User: The target is a SPOR domain-containing protein from Cellvibrionaceae.

Target sequence: MQATIVYGFDSAQVASRFLNRVRASDFRGVKASFRQGGTQVRIVYPLAELDGYDSTCADLDELASALDGIEISHQ

Starting nanobody sequence: QVQLQESGGGLVQAGGSLRLSCAASGSVTSNDPMGWYRQAPGKQREFVAISRGTRVLYAGSVKGRFTISRDNAKNTVYLQMNSLEPEDTAVYYCNVIARHKNYWGQGTQVTVSA

Computed backbone of the complex, before any changes:
């Protein structure tokens, strides 16, 4: 099962920094790509089947918030 | 669980201004992103502006012309649209992301004539 989150950032440079941090982190099975001229980052990741708490989402939100990012889509 | 009602659309000449409003009912907090998307005929829906807490973000095409603001006491988001161009013609949709779910309004038409 997969979840998809899109984060928006103030600039392509900040979005790139977020992507680099995601790729440098210990996320398993995470795929990341740029959207909308490079100011948005789409994250697709496997969702744990048993856990009502999505720790991957929480960790991604923390990384994004540190760069003033805003979740703009979640699927 | 969350219902959205847009208002404020209409017909305006190029260079004009409009202010859109979107009132949310249900469980919405200031940390839930609220914003605006738009869809022109034959095009995909595109991001316009979004607000979360004190942070705002704009699409490049509207930056400097549109201003998003939010009244958390009323769970209402506004979009002030200035210096409107014919290319801004679209149905504008309000969006809330609450508990990782998207909620959408029915849309309000904005038409900008040359």
């Amino acid at each position: 099962m997969q979840a998809t989150i899109v984060y928006g950032f103030d600039s392509a440079q900040v979005a790139s920094r977020f992507l680099n941090r995601v790729r440098a982190s210990d996320f398993r099975g995470v795929k990341a790509s740029f959207r909308q001229g490079g100011t948005q980052v789409r994250i697709v990741y496997p969702l744990a089947e048993l856990d009502g708490y999505d720790s991957t989402c929480a960790d991604l939100d923390e990384l994004a918030s540190a760069l003033d990012g805003i979740e703009i889509s979640h699927q | 669980q969350v219902q959205l009602q847009e208002s404020g659309g209409g017909l305006v000449q190029a260079g004009g201004s409009l202010r859109l409003s979107c009132a949310a009912s249900g469980s919405v907090t200031s940390n839930d992103p609220m914003g605006w998307y738009r869809q022109a005929p034959g095009k995909q829906r595109e991001f316009v502006a979004i607000s979360r807490g004190t942070r705002v973000l704009y699409a490049g095409s509207v930056k400097g012309r549109f201003t998003i603001s939010r009244d958390n006491a009323k769970n209402t988001v506004y979009l002030q649209m200035n210096s409107l161009e014919p290319e801004d013609t679209a149905v504008y949709y309000c969006n809330v992301i609450a508990r990782h779910k998207n909620y959408w309004g029915q849309g309000t038409q904005v038409t900008v004539s040359a």

Model: However plausible, the structures and binding effects described here are all computed, not measured.

User: Numbering sequentially along each chain, what does Arg52Phe+Arg55His do in the binder's CDR2?

Model: It is expected to hurt binding. Two long, positively charged side chains give way to rings with little or no charge. Neither this variant nor the starting design has a reliable placement on the target, so contacts cannot explain the difference. The starting design remains the template, the best design so far.

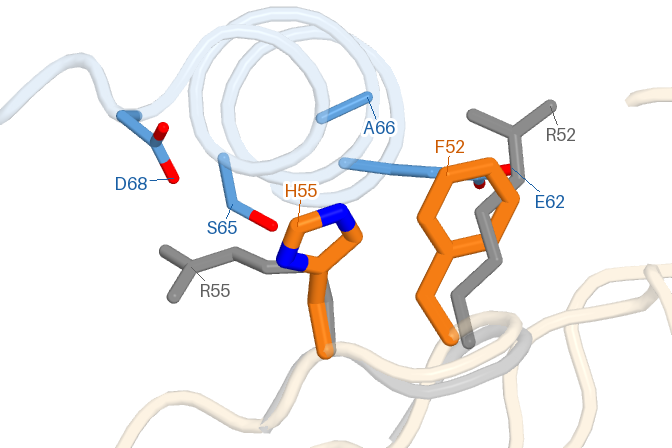
Arg52Phe+Arg55His, with the old binder laid onto the new pose, shows old side chains in gray, new ones in orange, and target Glu62, Ser65, Ala66 and Asp68 in blue. Dashes in these pictures mark polar contacts in a single prediction; the text goes by what most predictions agree on, which may be fewer bonds.

User: What about Asn102Thr in CDR3?

Model: This swap is predicted to boost binding. The binder now settles into a defined position, with Thr102 hydrogen bonding to the backbone of target His74, a strand residue. Threonine is branched close to the backbone and favors an extended chain, which may suit pairing with that strand. This variant becomes the template.

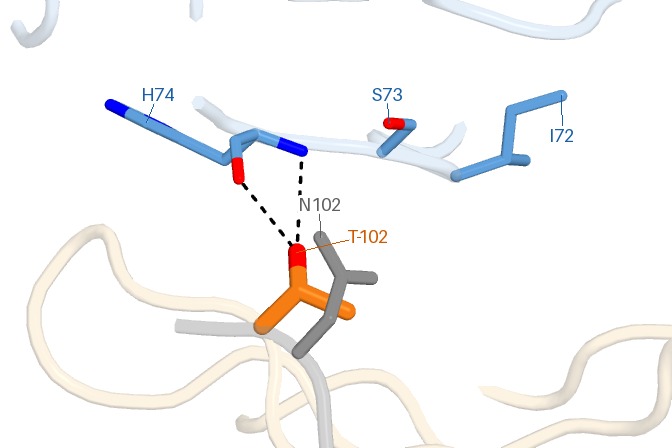
Asn102Thr is shown beside target Ile72, Ser73 and His74.

User: How does Leu57Asn+Thr102Asn fare?

Model: The pair is predicted to diminish binding sharply. In the template, CDR2's Leu57 rests against target Gly8, Phe9, Asp10 and Ile70. This trial makes that side chain polar while undoing the helpful swap at 102, and the placement becomes uncertain. Either change could contribute, and neither is kept.

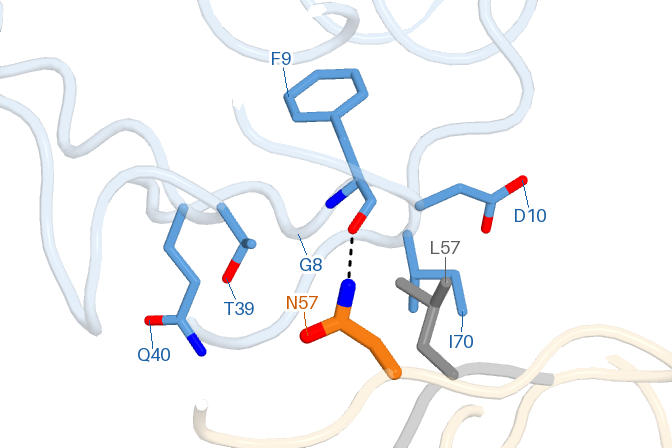
Leu57Asn is shown with target Gly8, Phe9, Asp10, Thr39, Gln40 and Ile70.

User: And Lys101Arg in CDR3?

Model: Predicted binding is essentially unchanged. Both side chains are long and positive, and both only graze target His74. A salt bridge appears elsewhere, between binder Arg55 and target Asp68, but brings no clear benefit. The template keeps Lys101.

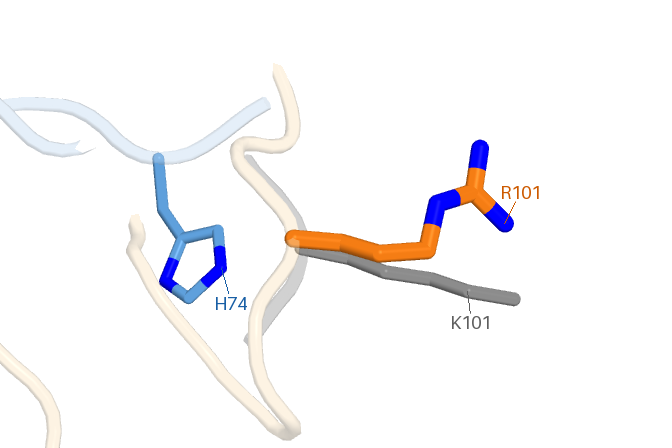
Lys101Arg is shown next to target His74.

User: What happens with Ile50Tyr+Arg55Gly in CDR2?

Model: This is expected to hurt binding badly. Binder Ile50 lies against target Ile70 and Ile72. Binder Arg55 forms a salt bridge with target Asp10, hydrogen bonds to the backbone of Asp68, and leans on Asp68 and Ile70. The variant has no dependable pose. Tyrosine may crowd the hydrophobic patch, and glycine removes a side chain entirely, but their effects cannot be separated. The template stands.

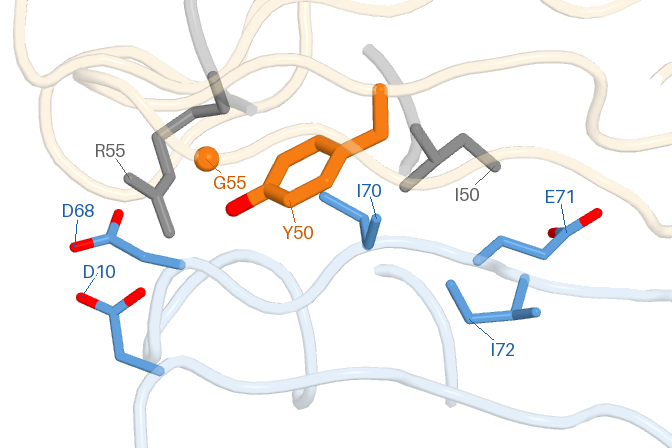
Ile50Tyr+Arg55Gly is shown with target Asp10, Asp68, Ile70, Glu71 and Ile72.

User: What does Val56Thr do in the same loop?

Model: It is expected to leave binding about the same. Valine only brushes target Ile70, and the similarly shaped threonine brushes Ile70 and Asp10. So marginal a position may have little use for a hydroxyl. The swap is not adopted in this trial.

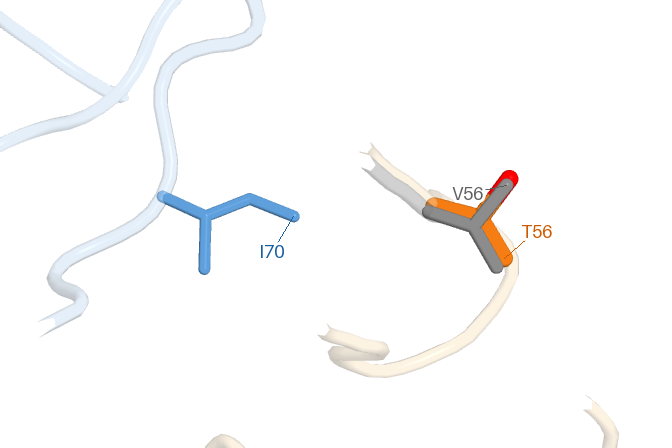
Val56Thr is shown near target Ile70.

User: How about Pro33Ala+Leu57Lys?

Model: Together they are predicted to diminish binding. CDR1's Pro33 sits against target Ile70, which binder Leu57 also covers along with Gly8 through Asp10. After the swaps, the binder cannot be placed reliably. Alanine offers less surface and rigidity, and lysine brings charge to a partly nonpolar patch, so either may be responsible. The template is unchanged.

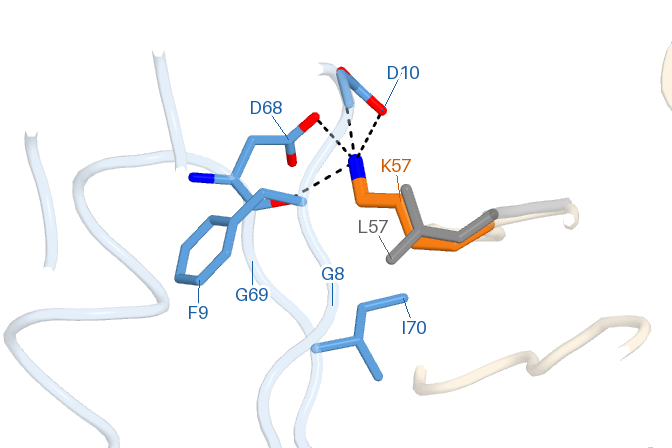
Leu57Lys is shown with target Gly8 through Asp10 and Asp68 through Ile70.

User: And Leu57Ser?

Model: That swap is expected to hurt binding severely. Leucine's contacts with target Gly8, Phe9, Asp10 and Ile70 give way to an uncertain pose. This trial isolates position 57, and suggests that a small polar side chain cannot replace leucine's hydrophobic bulk across these two stretches of the target. Leu57 stays.

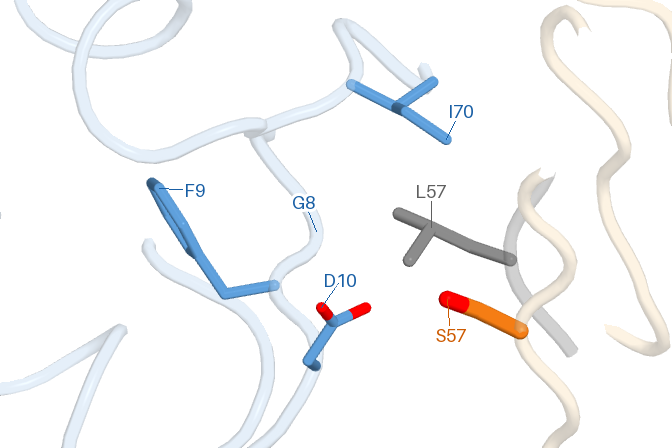
Leu57Ser is shown against target Gly8, Phe9, Asp10 and Ile70.

User: What comes of Ile97Val+Thr102Asn in CDR3?

Model: Binding is predicted to diminish greatly. Binder Ile97 lies along target Glu71, Ile72 and Ser73, while Thr102 bonds to the backbone of target His74. With both replaced, no trustworthy placement remains. Valine is one carbon smaller and may cover the strand less well, but the return to Asn102 could account for much of the loss. Both swaps are dropped.

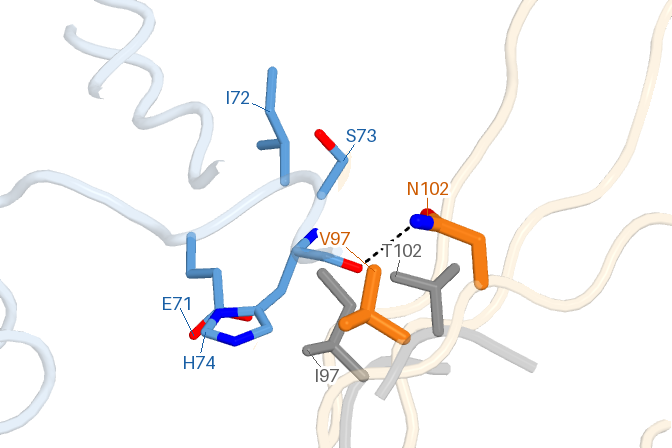
Ile97Val+Thr102Asn is shown along target Glu71 through His74.

User: What about Val56Thr+His100Tyr?

Model: This combination is predicted to boost binding greatly. In CDR3, His100 contacts target Cys57 and His74, and its backbone hydrogen bonds to His74. Tyr100 keeps all of that, and also rests on target Asp54 and hydrogen bonds to its backbone. Thr56 only skims target Ile70, as valine does.

Since Val56Thr alone is neutral on the same template, tyrosine probably supplies the gain, its longer, hydroxyl-tipped side chain reaching a target loop that histidine misses. Both swaps enter the template.

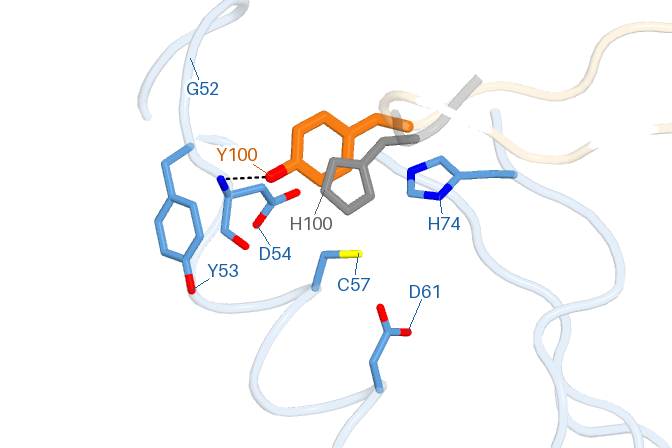
His100Tyr is shown with target Gly52, Tyr53, Asp54, Cys57, Asp61 and His74.

User: How does Arg55Tyr fare?

Model: It is expected to hurt binding a great deal. In the current template, Arg55 rests against target Asp68, and with tyrosine the pose is no longer well defined. A flexible, positive side chain plausibly suits this acidic neighborhood better than a neutral ring, although this template shows no salt bridge there. Arg55 is retained.

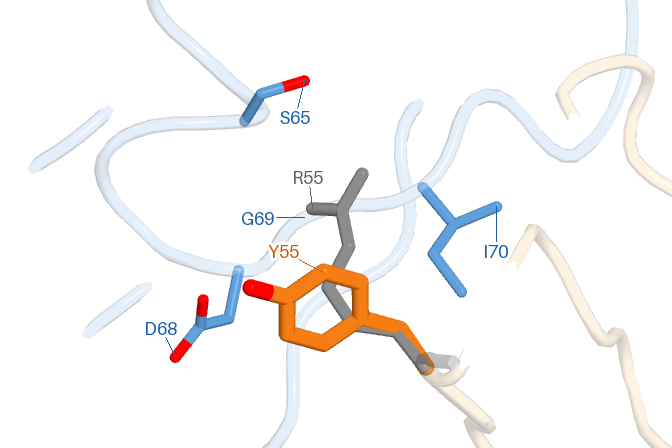
Arg55Tyr is shown beside target Ser65, Asp68, Gly69 and Ile70.

User: And Leu57Val+Tyr100Phe?

Model: These swaps are predicted to diminish binding steeply. The binder loses its reliable placement. Valine may be too short to span target Gly8 through Asp10 and Ile70, and phenylalanine lacks the hydroxyl needed to bond to the backbone of target Asp54. The trial cannot tell which matters more, and the template stays as it is.

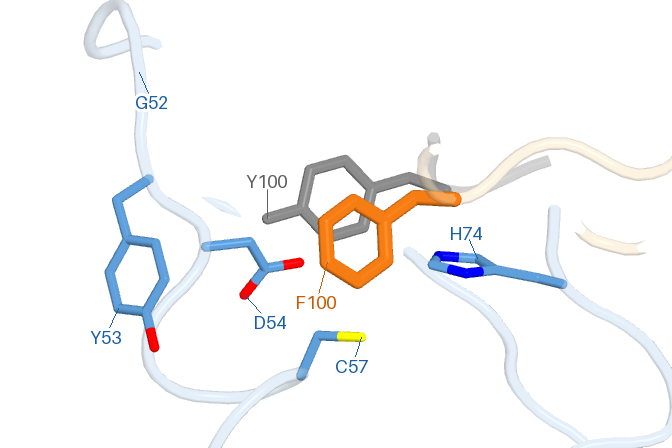
Tyr100Phe is shown with target Gly52, Tyr53, Asp54, Cys57 and His74.

User: What does Asn31Ile+Tyr100Ser do?

Model: The pair is expected to hurt binding heavily. CDR1's Asn31 has no consistent contact with the target, whereas Tyr100 engages target Asp54, Cys57 and His74. The variant's position is unresolved. Serine has a hydroxyl but lacks tyrosine's reach and ring, a plausible cause, though isoleucine might also disturb CDR1. Neither is carried forward.

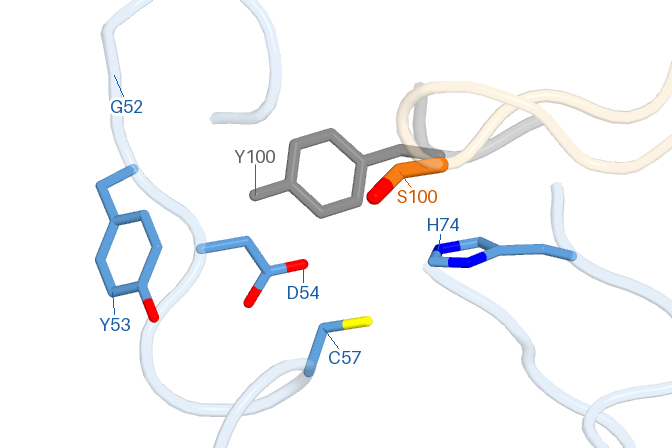
Tyr100Ser is shown near target Gly52 through Asp54, Cys57 and His74.

User: How about Tyr100Gly+Lys101Arg?

Model: Binding is predicted to diminish. Gly100 loses tyrosine's hydrogen bonds and its contacts with target Asp54 and Cys57, leaving only a glancing touch on His74. Position 101 grazes target His74 either way, and its earlier neutral swap points to glycine as the likely cause. The drop is smaller than in the phenylalanine and serine trials, but their different partner swaps prevent a clean comparison. The template holds.

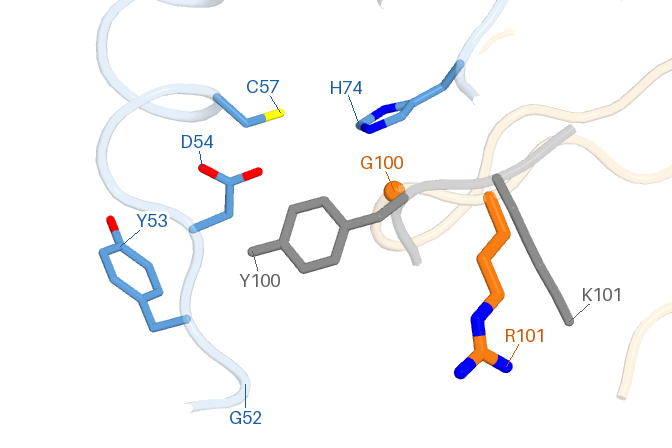
Tyr100Gly+Lys101Arg is shown with target Gly52 through Asp54, Cys57 and His74.

User: What happens with Thr54Asp+Asn95Leu?

Model: This is expected to help binding. Binder position 54, in CDR2, makes no lasting target contact before or after, and position 95, in CDR3, only brushes target Ile72 in both forms. The contacts therefore do not explain the gain. Leucine may suit the nonpolar surroundings of Ile72, but neither swap can be credited alone. Both join the template.

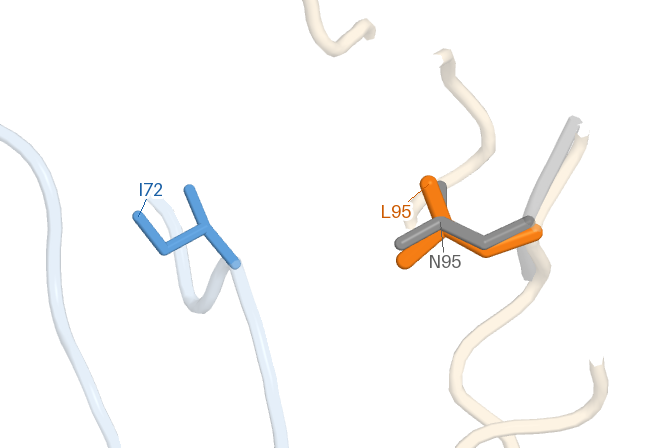
Asn95Leu is shown next to target Ile72.

User: And Asp32Asn+Lys101Arg?

Model: No real change in binding is predicted. CDR1's position 32 has no stable target contact with either residue, and Arg101 skims target His74 just as lysine does. Binder Arg52 gains a salt bridge with target Asp61, without evident benefit. The template takes neither swap.

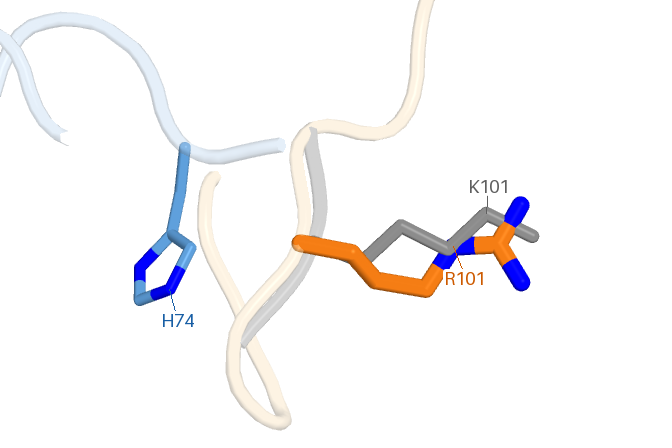
Lys101Arg is shown beside target His74.

User: What about Ile50Val+Thr102Pro?

Model: The pair is predicted to diminish binding sharply. Val50 still meets target Ile70 and Ile72. Pro102 rests on target His74 but loses threonine's hydrogen bonds to that residue's backbone, as proline has neither a backbone NH nor a hydroxyl. Binder Tyr100 also loses its bond to target Asp54. This suggests that proline disrupts CDR3's hold, though valine may contribute. The template is kept.

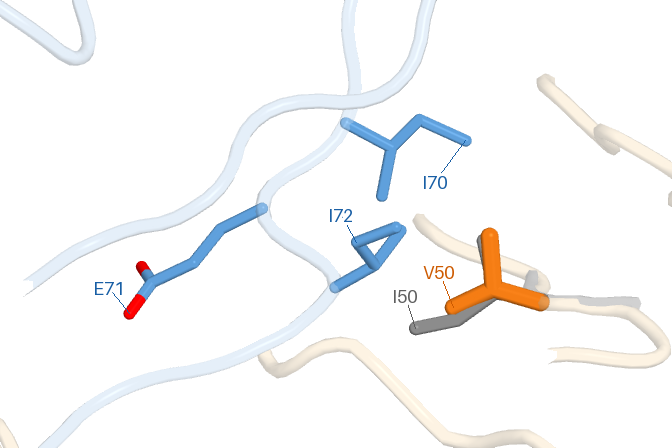
Ile50Val is shown with target Ile70, Glu71 and Ile72.

User: Which design is best overall, and what does this target want from a binder?

Model: The best design carries Thr54Asp+Val56Thr+Asn95Leu+His100Tyr+Asn102Thr. It is predicted to bind far better than the start, with a confidently modelled interface.

Final sequence: QVQLQESGGGLVQAGGSLRLSCAASGSVTSNDPMGWYRQAPGKQREFVAISRGDRTLYAGSVKGRFTISRDNAKNTVYLQMNSLEPEDTAVYYCLVIARYKTYWGQGTQVTVSA

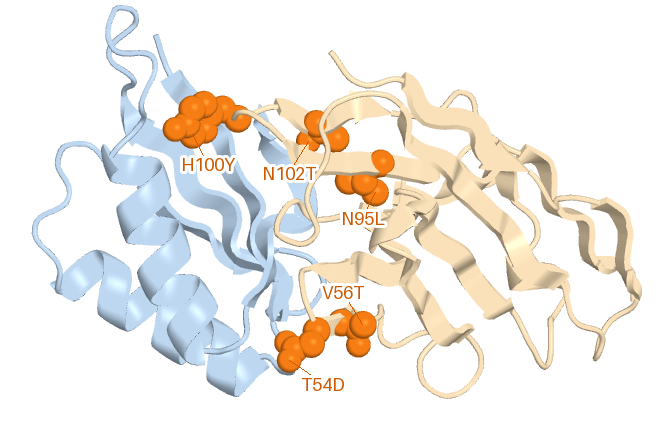
The final complex shows the target in pale blue and the binder in pale orange, with side chains that differ from the start as orange spheres.

The predictions favor a hydrophobic surface laid over the target strand from Ile70 to His74. Binder Pro33, Ile50 and Arg52 meet target Ile70, while Ile50, Ile97 and framework Phe47 cover target Ile72, whose backbone hydrogen bonds with framework Tyr37. Leucine is favored at binder position 57, spanning target Ile70 and Gly8 through Asp10, and arginine at 55, beside target Asp68.

In CDR3, they favor threonine at 102 to pair with the backbone of target His74, and tyrosine at 100 to cover target Cys57 and His74 while reaching the backbone of Asp54. The binder's own Asp54 and Leu95 are favored as a pair, for unclear reasons. Positions 32, 56 and 101 tolerate the conservative swaps tried, and an added salt bridge need not improve predicted binding.

The clearest things to avoid are serine at 57, tyrosine at 55 and asparagine at 102. With less certainty, because the swaps come in pairs, the predictions also discourage other replacements for Leu57, a bulky ring at 50, proline at 102, and stripping Tyr100 of its ring or hydroxyl.